Substitutions in a minibinder against ribosomal protein uL18

The target is large ribosomal subunit protein uL18 from Silvanigrellales.

Target sequence: MYRLINRKRIRQLRKMRFWRRRSSDLTKPRLCIFKSNRHIQAQVIDDVKGIVVACASSIEADMKSTGLRGKTMALKVGSLVAERAKNAGVSSVVFDRNGFTYHGRVQVLADSAREAGLQF

Starting minibinder sequence: HKSEEELRKEALAIYKKGIEEIKEAFEKGEASKEELEEKLIEGNREVLKFMPPGYEGEDYINLQVAYVDLLQKIKQ

Structure prediction before any mutation:
């Protein structure tokens, strides 16, 4: 009897494996993606200092006023977080998909951040 | 005994007040940039103890945007 595999639990296991490998090397900040059905955000996190160094989110007033959604909003968020990270002195990061697959809005955000000069 | 949610709300209120005070001091030139930067970073470190990464509360997100903006202005 084959049982349906719990896809949400598989994502959680992927996140746990990432963090185990990550915890041995914290010298680079991480670009971490957070998304819901309505919003997307990116944070550049310094795990050594325990702080957020740069962030950008579709919830910001200036971003909301654009009326952009979906992949177009993801493009703007990615460009913005990369510019803010560079202004904060961060040019190289580790990309943390936060267990999401690399496609759609996540891919657009990541590509936009690279085009804006963030190395990962 | 306070719930995790109540502690989060208290931490956010403290963080918000701290950012506002630091912003006012920066605009008035009342303290050195180094002192204001240290206070701002410490405030961010403290609030993160109560916020899991990716917490989506709109109040928290808006405060993080305000924090990053103020930090960059101070460092310029």
């Amino acid at each position: 009897m084959y049982r349906l595999i719990n896809r949400k639990r598989i994502r959680q296991l992927r996140k746990m494996r990432f963090w185990r490998r990550r915890s041995s090397d914290l010298t680079k900040p991480r670009l971490c993606i957070f998304k819901s059905n309505r919003h997307i955000q990116a944070q550049v996190i310094d795990d050594v200092k325990g702080i957020v160094v740069a962030c950008a989110s579709s919830i910001e007033a200036d971003m909301k006023s654009t009326g952009l959604r979906g992949k177009t909003m993801a493009l703007k968020v990615g460009s913005l977080v990369a510019e803010r990270a560079k202004n904060a002195g961060v040019s190289s990061v580790v990309f943390d998909r936060n267990g999401f697959t690399y496609h759609g809005r996540v891919q657009v955000l990541a590509d936009s951040a690279r085009e804006a000069g963030l190395q990962f | 005994h306070k719930s995790e949610e109540e502690l989060r709300k208290e931490a956010l209120a403290i963080y918000k007040k701290g950012i506002e005070e630091i912003k006012e001091a920066f605009e008035k030139g009342e303290a050195s940039k180094e002192e204001l930067e240290e206070k701002l970073i410490e405030g961010n470190r403290e609030v993160l103890k109560f916020m899991p990464p990716g917490y989506e509360g709109e109040d928290y997100i808006n405060l993080q945007v305000a924090y990053v903006d103020l930090l960059q202005k101070i460092k310029q």

All structures and effects on binding described here are computed, and none has been measured.

(1) Two substitutions in a binder loop, G to N at position 54 and Y to F at position 55, leave the modelled interaction about as strong as before. G54 only grazes target F34 and Q41, whereas N54 hydrogen-bonds to target R30 and D96 and rests against C32. The ring at 55 trades a faint contact with target Q41 for one with Q43, to which binder Y60 gains a hydrogen bond. The new contacts bring no net advantage, and the starting sequence remains the working design.

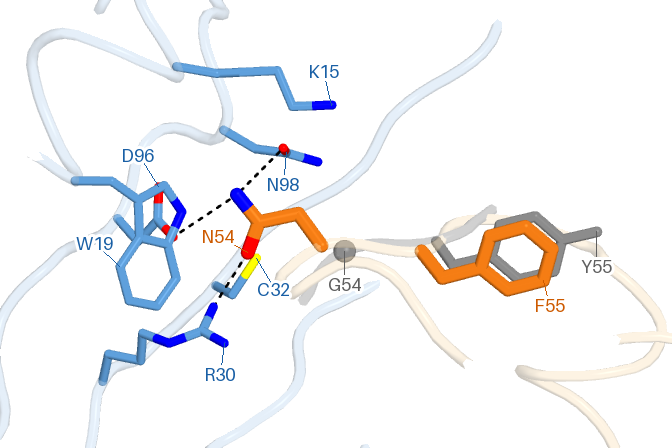
G to N at 54 and Y to F at 55, with the old binder laid onto the new pose near target R30, C32 and D96; old side chains are gray, new ones orange and target residues blue. Only one of the repeated predictions is pictured each time, with dashes for its possible hydrogen bonds; the text counts only contacts that most of the models share.

(2) With R to N at position 45, in the binder's second helix, the modelled interaction gets weaker. R45 hydrogen-bonds to the backbone of target K49, and the variant has no reliably predicted placement. Asparagine can also donate hydrogen bonds, but it may be too short to make this one.

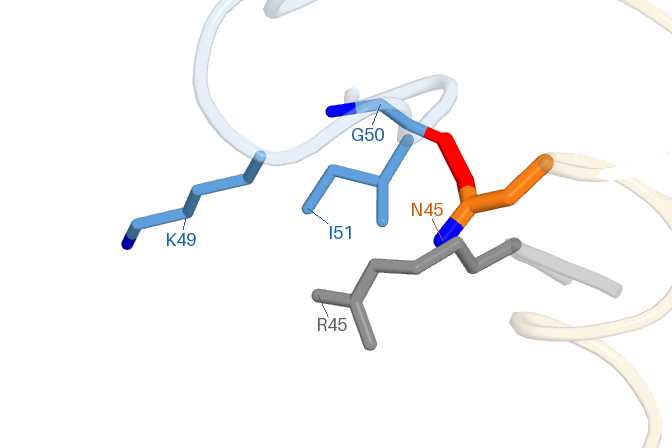
R to N at position 45, beside target K49, G50 and I51.

(3) Changing L to P at position 48 gives a variant that is expected to be a weaker binder. The leucine, in the second helix, lies against target I51 and V52. With proline the binding geometry is uncertain, plausibly because it both reduces the nonpolar surface and disturbs the helical backbone.

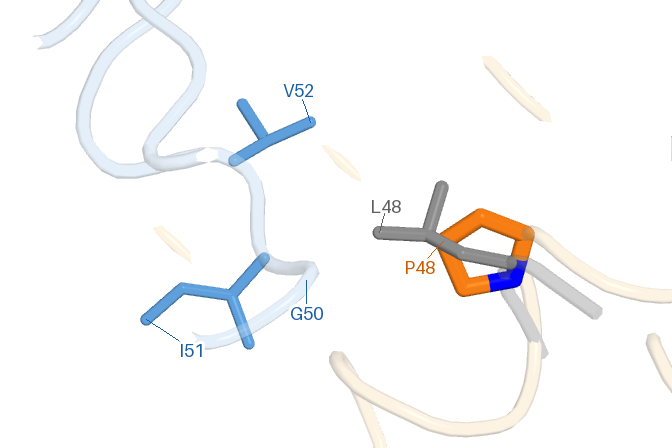
L to P at position 48, laid onto the earlier pose near target G50, I51 and V52.

(4) A variant combining N to Q at position 44 with Q to H at position 64 scores below the working design. Binder N44, in the second helix, contacts target I51 and hydrogen-bonds to the V52 backbone, while binder Q64, in the third, brushes target V52 and C55. The new complex cannot be modelled with confidence, and this result alone does not separate the two substitutions.

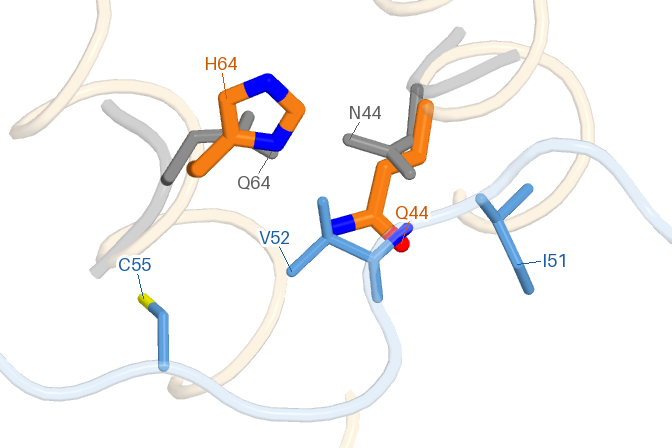
N to Q at 44 and Q to H at 64, laid onto the earlier pose near target I51, V52 and C55.

(5) With N to Q at position 44 alone, the modelled interaction gets much stronger. Glutamine keeps the contact with target I51 and the hydrogen bond to the V52 backbone, and also packs against V52. Its extra methylene probably gives the same amide a better fit. Elsewhere, binder E56 gains a hydrogen bond to target S36, and binder I61 meets target E60. This variant becomes the working design, and it points to the histidine as the liability in the previous pair.

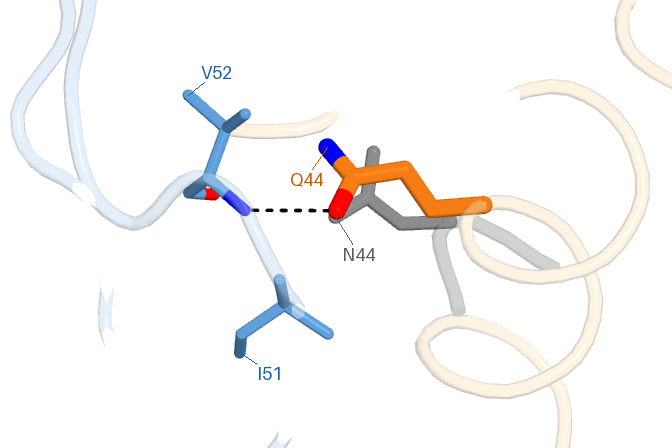
N to Q at position 44, beside target I51 and V52.

(6) Substituting Y to F at position 67, in the third helix, makes the modelled interface deteriorate sharply. Y67 hydrogen-bonds to the backbone of target V52 in the starting design, but in the working design it only skims target I51 and V52. Removing its hydroxyl nevertheless leaves no dependable pose, a loss that these light contacts do not explain.

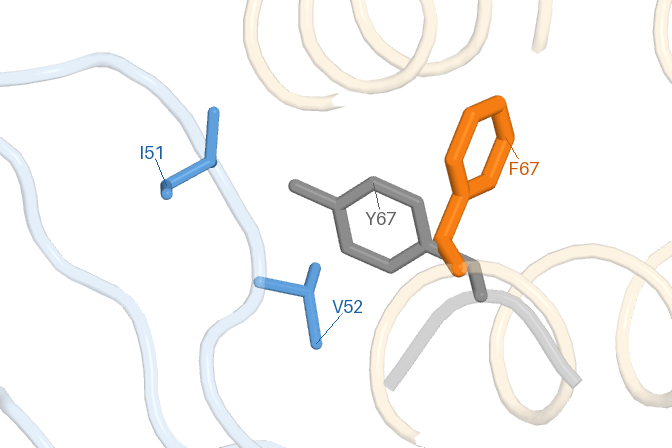
Y to F at position 67, laid onto the earlier pose near target I51 and V52.

(7) The variant with E to G at position 58 is expected to be a much weaker binder. E58, in the third helix, rests on target I59 and forms a salt bridge with target K64. Glycine can supply neither interaction and may also loosen the helix, which could explain why the binder finds no convincing placement.

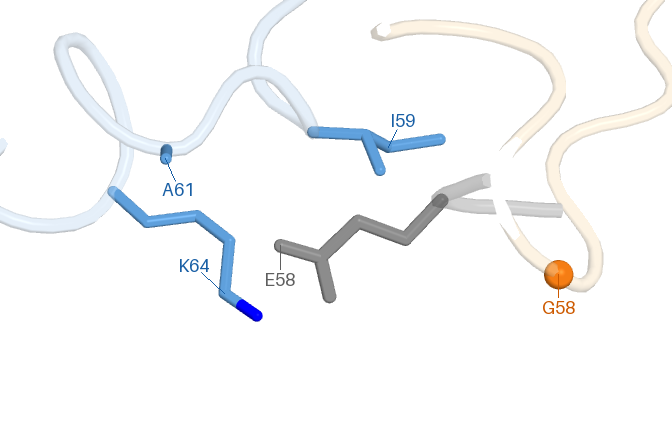
E to G at position 58, laid onto the earlier pose near target I59, A61 and K64.

(8) Together, R to Q at position 45 and V to T at position 65 score far below the working design. They alter both the arginine that bonds to the backbone of target K49 and the valine that lies against target E60, and the pose becomes uncertain. Glutamine, like asparagine, lacks arginine's reach and charge, while threonine puts a hydroxyl in place of a methyl group. Either change could contribute.

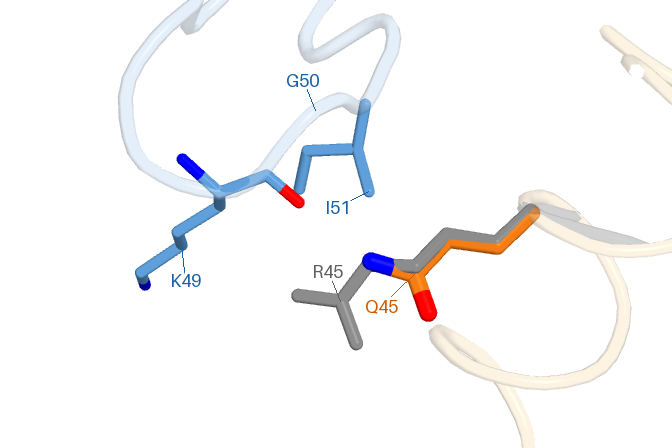
R to Q at position 45, laid onto the earlier pose near target K49, G50 and I51.

(9) After Q to F at position 64, the modelled interaction gets much weaker. Binder Q64 has only slight contact with target V52 and C55, yet replacing it leaves no trustworthy arrangement of the complex. Together with the histidine result, this suggests that the site suits a flexible polar side chain better than a rigid ring.

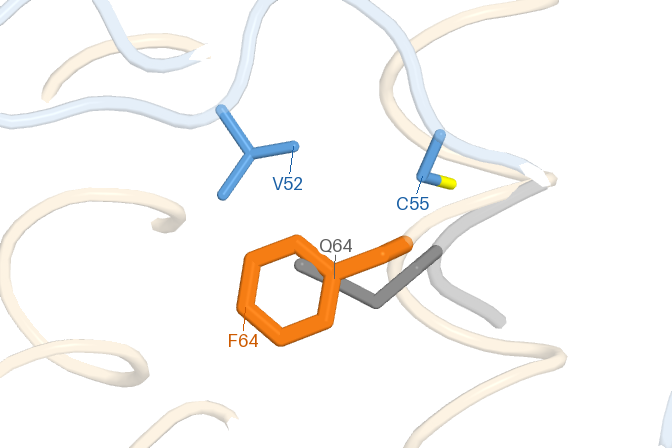
Q to F at position 64, laid onto the earlier pose near target V52 and C55.

(10) With P to Y at position 53, in the binder loop, the modelled interface deteriorates greatly. Proline lightly touches target F34, while tyrosine makes only glancing contacts with target K15, W19 and R30 in a shifted pose. Binder E56 loses its hydrogen bond to target S36 and its packing against I59, and binder I61 leaves target S57. The large ring appears to offer little in exchange.

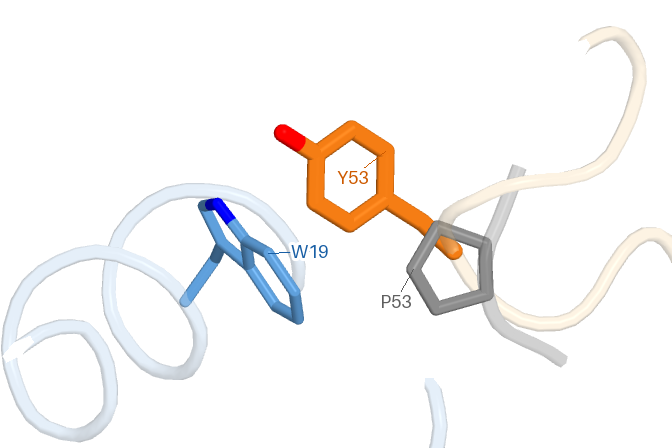
P to Y at position 53 near target W19, with the old binder laid onto the new pose.

(11) G to N at position 54, now without a change at 55, scores far below the working design. In place of glycine's faint contacts with target F34 and Q41, asparagine hydrogen-bonds to target R30, D96 and N98 and packs against C32 and N98. The binder shifts, and its E56, I61 and V65 gain contacts with target F34, Q41 and C55, respectively. However, binder I41 leaves target I51, and E56 leaves target S36 and I59. The contacts given up seem to matter more than those gained.

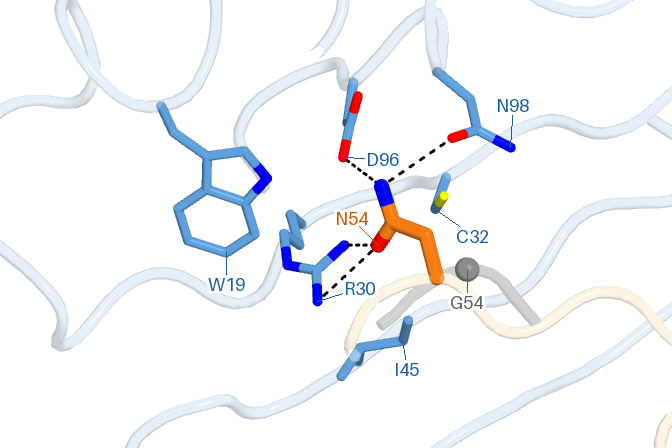
G to N at position 54 near target R30, C32, D96 and N98, with the old binder laid onto the new pose.

(12) Exchanging P to M at position 53 is expected to give a much weaker binder. The light contact between proline and target F34 gives way to a complex with no well-defined pose. Methionine is nonpolar but does not restrain the backbone as proline does, so the loop may lose a useful shape.

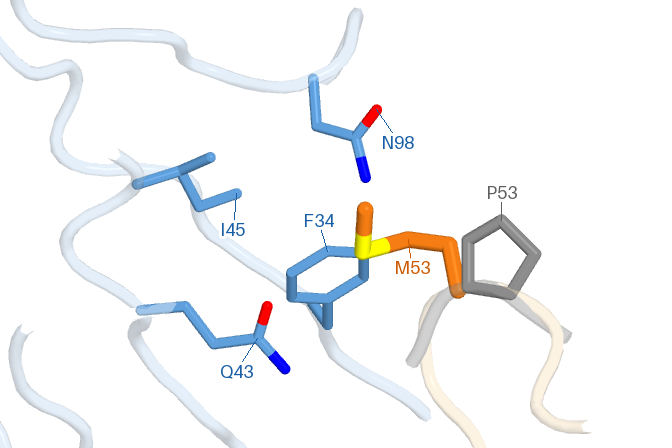
P to M at position 53, laid onto the earlier pose near target F34, Q43, I45 and N98.

(13) When E to L at position 58 accompanies I to V at position 61, the modelled interaction gets far weaker. Leucine cannot reproduce the salt bridge from binder E58 to target K64, and valine shortens a side chain that lies across target S57, I59 and E60. No reliable pose emerges. The result fits a need for charge at 58, as does the glycine variant, but the two substitutions are not separated.

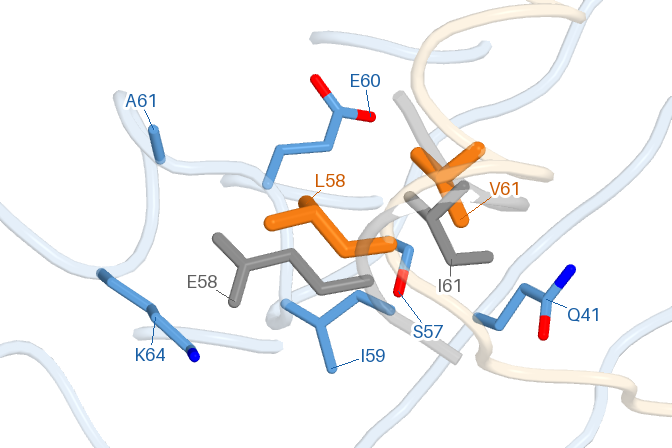
E to L at 58 and I to V at 61, beside target S57, I59, E60 and K64.

(14) Pairing E to D at position 37 with P to V at position 53 makes the modelled interface deteriorate. Binder E37, in the second helix, grazes target K49, while D37 has no steady partner on the target. V53 packs against target F34 more fully than proline does, so closer contact there is not enough to favor the pair.

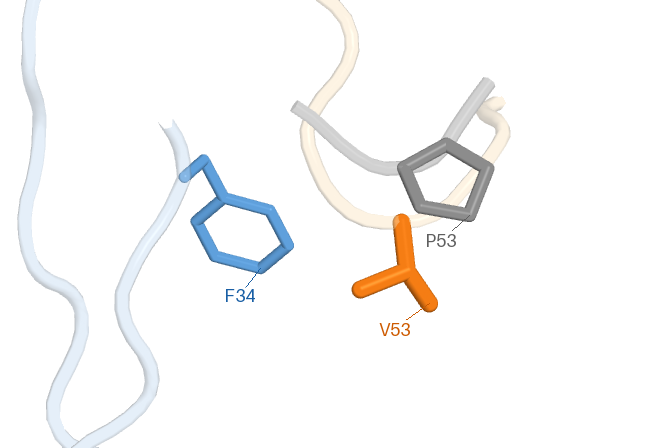
P to V at position 53, beside target F34.

(15) On its own, E to D at position 37 scores above the working design and is carried forward. The shorter side chain keeps its charge but gives up the marginal contact with target K49, and the backbone of binder Y55 gains a hydrogen bond to target Q41. The benefit may be indirect, since the contacts at 37 do not explain it. The comparison implicates valine at 53 in the preceding loss.

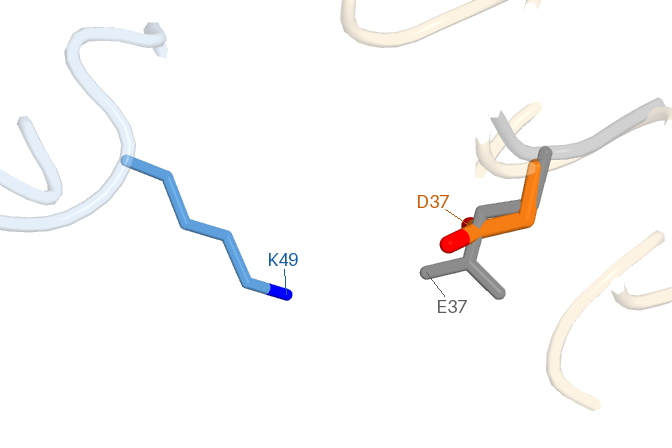
E to D at position 37, beside target K49.

(16) A variant with Q to N at position 44 and Q to H at position 72 is expected to be a much weaker binder. N44 retains the contact with target I51 and the backbone hydrogen bond to V52, but no longer packs against V52. In the third helix, H72 loses glutamine's contact with target N87. Binder L48 regains target I51 and binder Y67 its bond to the target V52 backbone, while binder E56 loses contact with target H39. Variant 5 makes the reversal at 44 a likely cause, though the histidine may contribute.

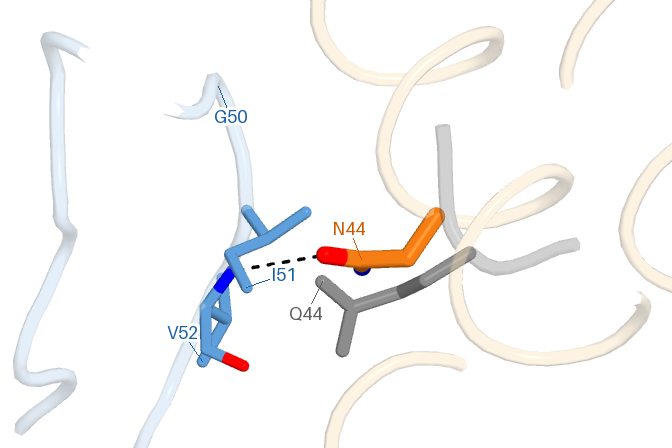
Q to N at position 44, beside target G50, I51 and V52.

(17) With V to I at position 68 and L to A at position 71, both in the third helix, the modelled interface improves. V68 lies against target V53 and A54, whereas the longer I68 covers A54 and C55. Alanine at 71 gives up leucine's slight contact with target V53. Binder K75 gains a hydrogen bond to the backbone of target A88, although the backbones of binder G54 and Y55 lose theirs to target Q41, and binder E56 leaves target H39. Enlarging one side chain and trimming its neighbor may seat the helix better. Neither is tested alone, and both enter the working design.

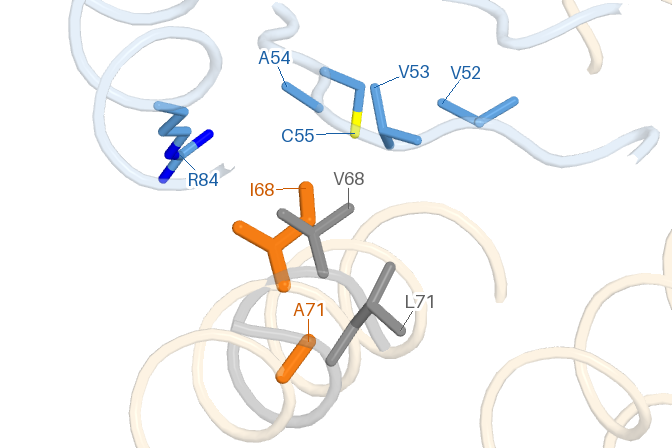
V to I at 68 and L to A at 71, beside target V52, V53, A54, C55 and R84.

(18) P to I at position 53 makes the modelled interaction much weaker. Proline now packs against target F34, and so does isoleucine, so that contact does not explain the difference. As with tyrosine, methionine and valine, the loss of proline's backbone constraint is a plausible cause.

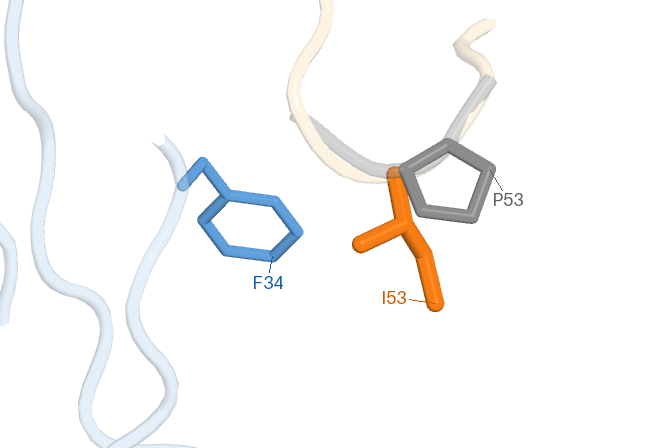
P to I at position 53, beside target F34.

The best design is variant 17, which carries E to D at 37, N to Q at 44, V to I at 68 and L to A at 71. It scores far above the start, and its interface is predicted with confidence.

Final sequence: HKSEEELRKEALAIYKKGIEEIKEAFEKGEASKEELDEKLIEGQREVLKFMPPGYEGEDYINLQVAYIDLAQKIKQ

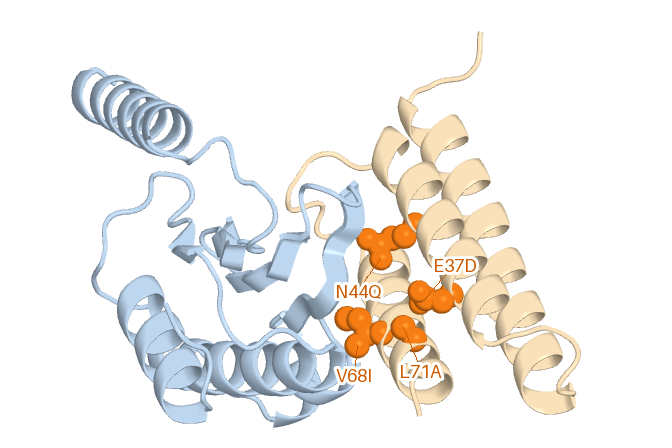
The whole final complex, with the target pale blue, the binder pale orange and the side chains that differ from the start as orange spheres.

Against target K49 to V52, the predictions favor a binder that combines nonpolar packing with hydrogen bonds to the target backbone. Binder I41 covers target I51, glutamine at 44 both packs against and bonds to target V52, and the long arginine at 45 reaches the backbone of target K49. In the binder loop, they favor proline at 53 against target F34 and glycine at 54, with E56 placed to meet target S36 and I59.

Along the third helix, the preferred pattern is an acidic residue at 58 opposite target K64, followed by branched nonpolar side chains: I61 on target S57, I59 and E60, V65 on target E60 and R84, and I68 on target A54 and C55, paired with a small alanine at 71. Binder Q72 and K75 extend the interface to target N87 and A88. Aspartate is favored at binder position 37 despite having no steady contact.

The predictions argue against shortening binder residues 44 or 45, putting proline at 48, replacing proline at 53, removing the charge at 58, placing a ring at 64 or deleting the hydroxyl at 67. A lightly contacting residue is not necessarily free to change, and new hydrogen bonds may not compensate for a shift that pulls established contacts apart.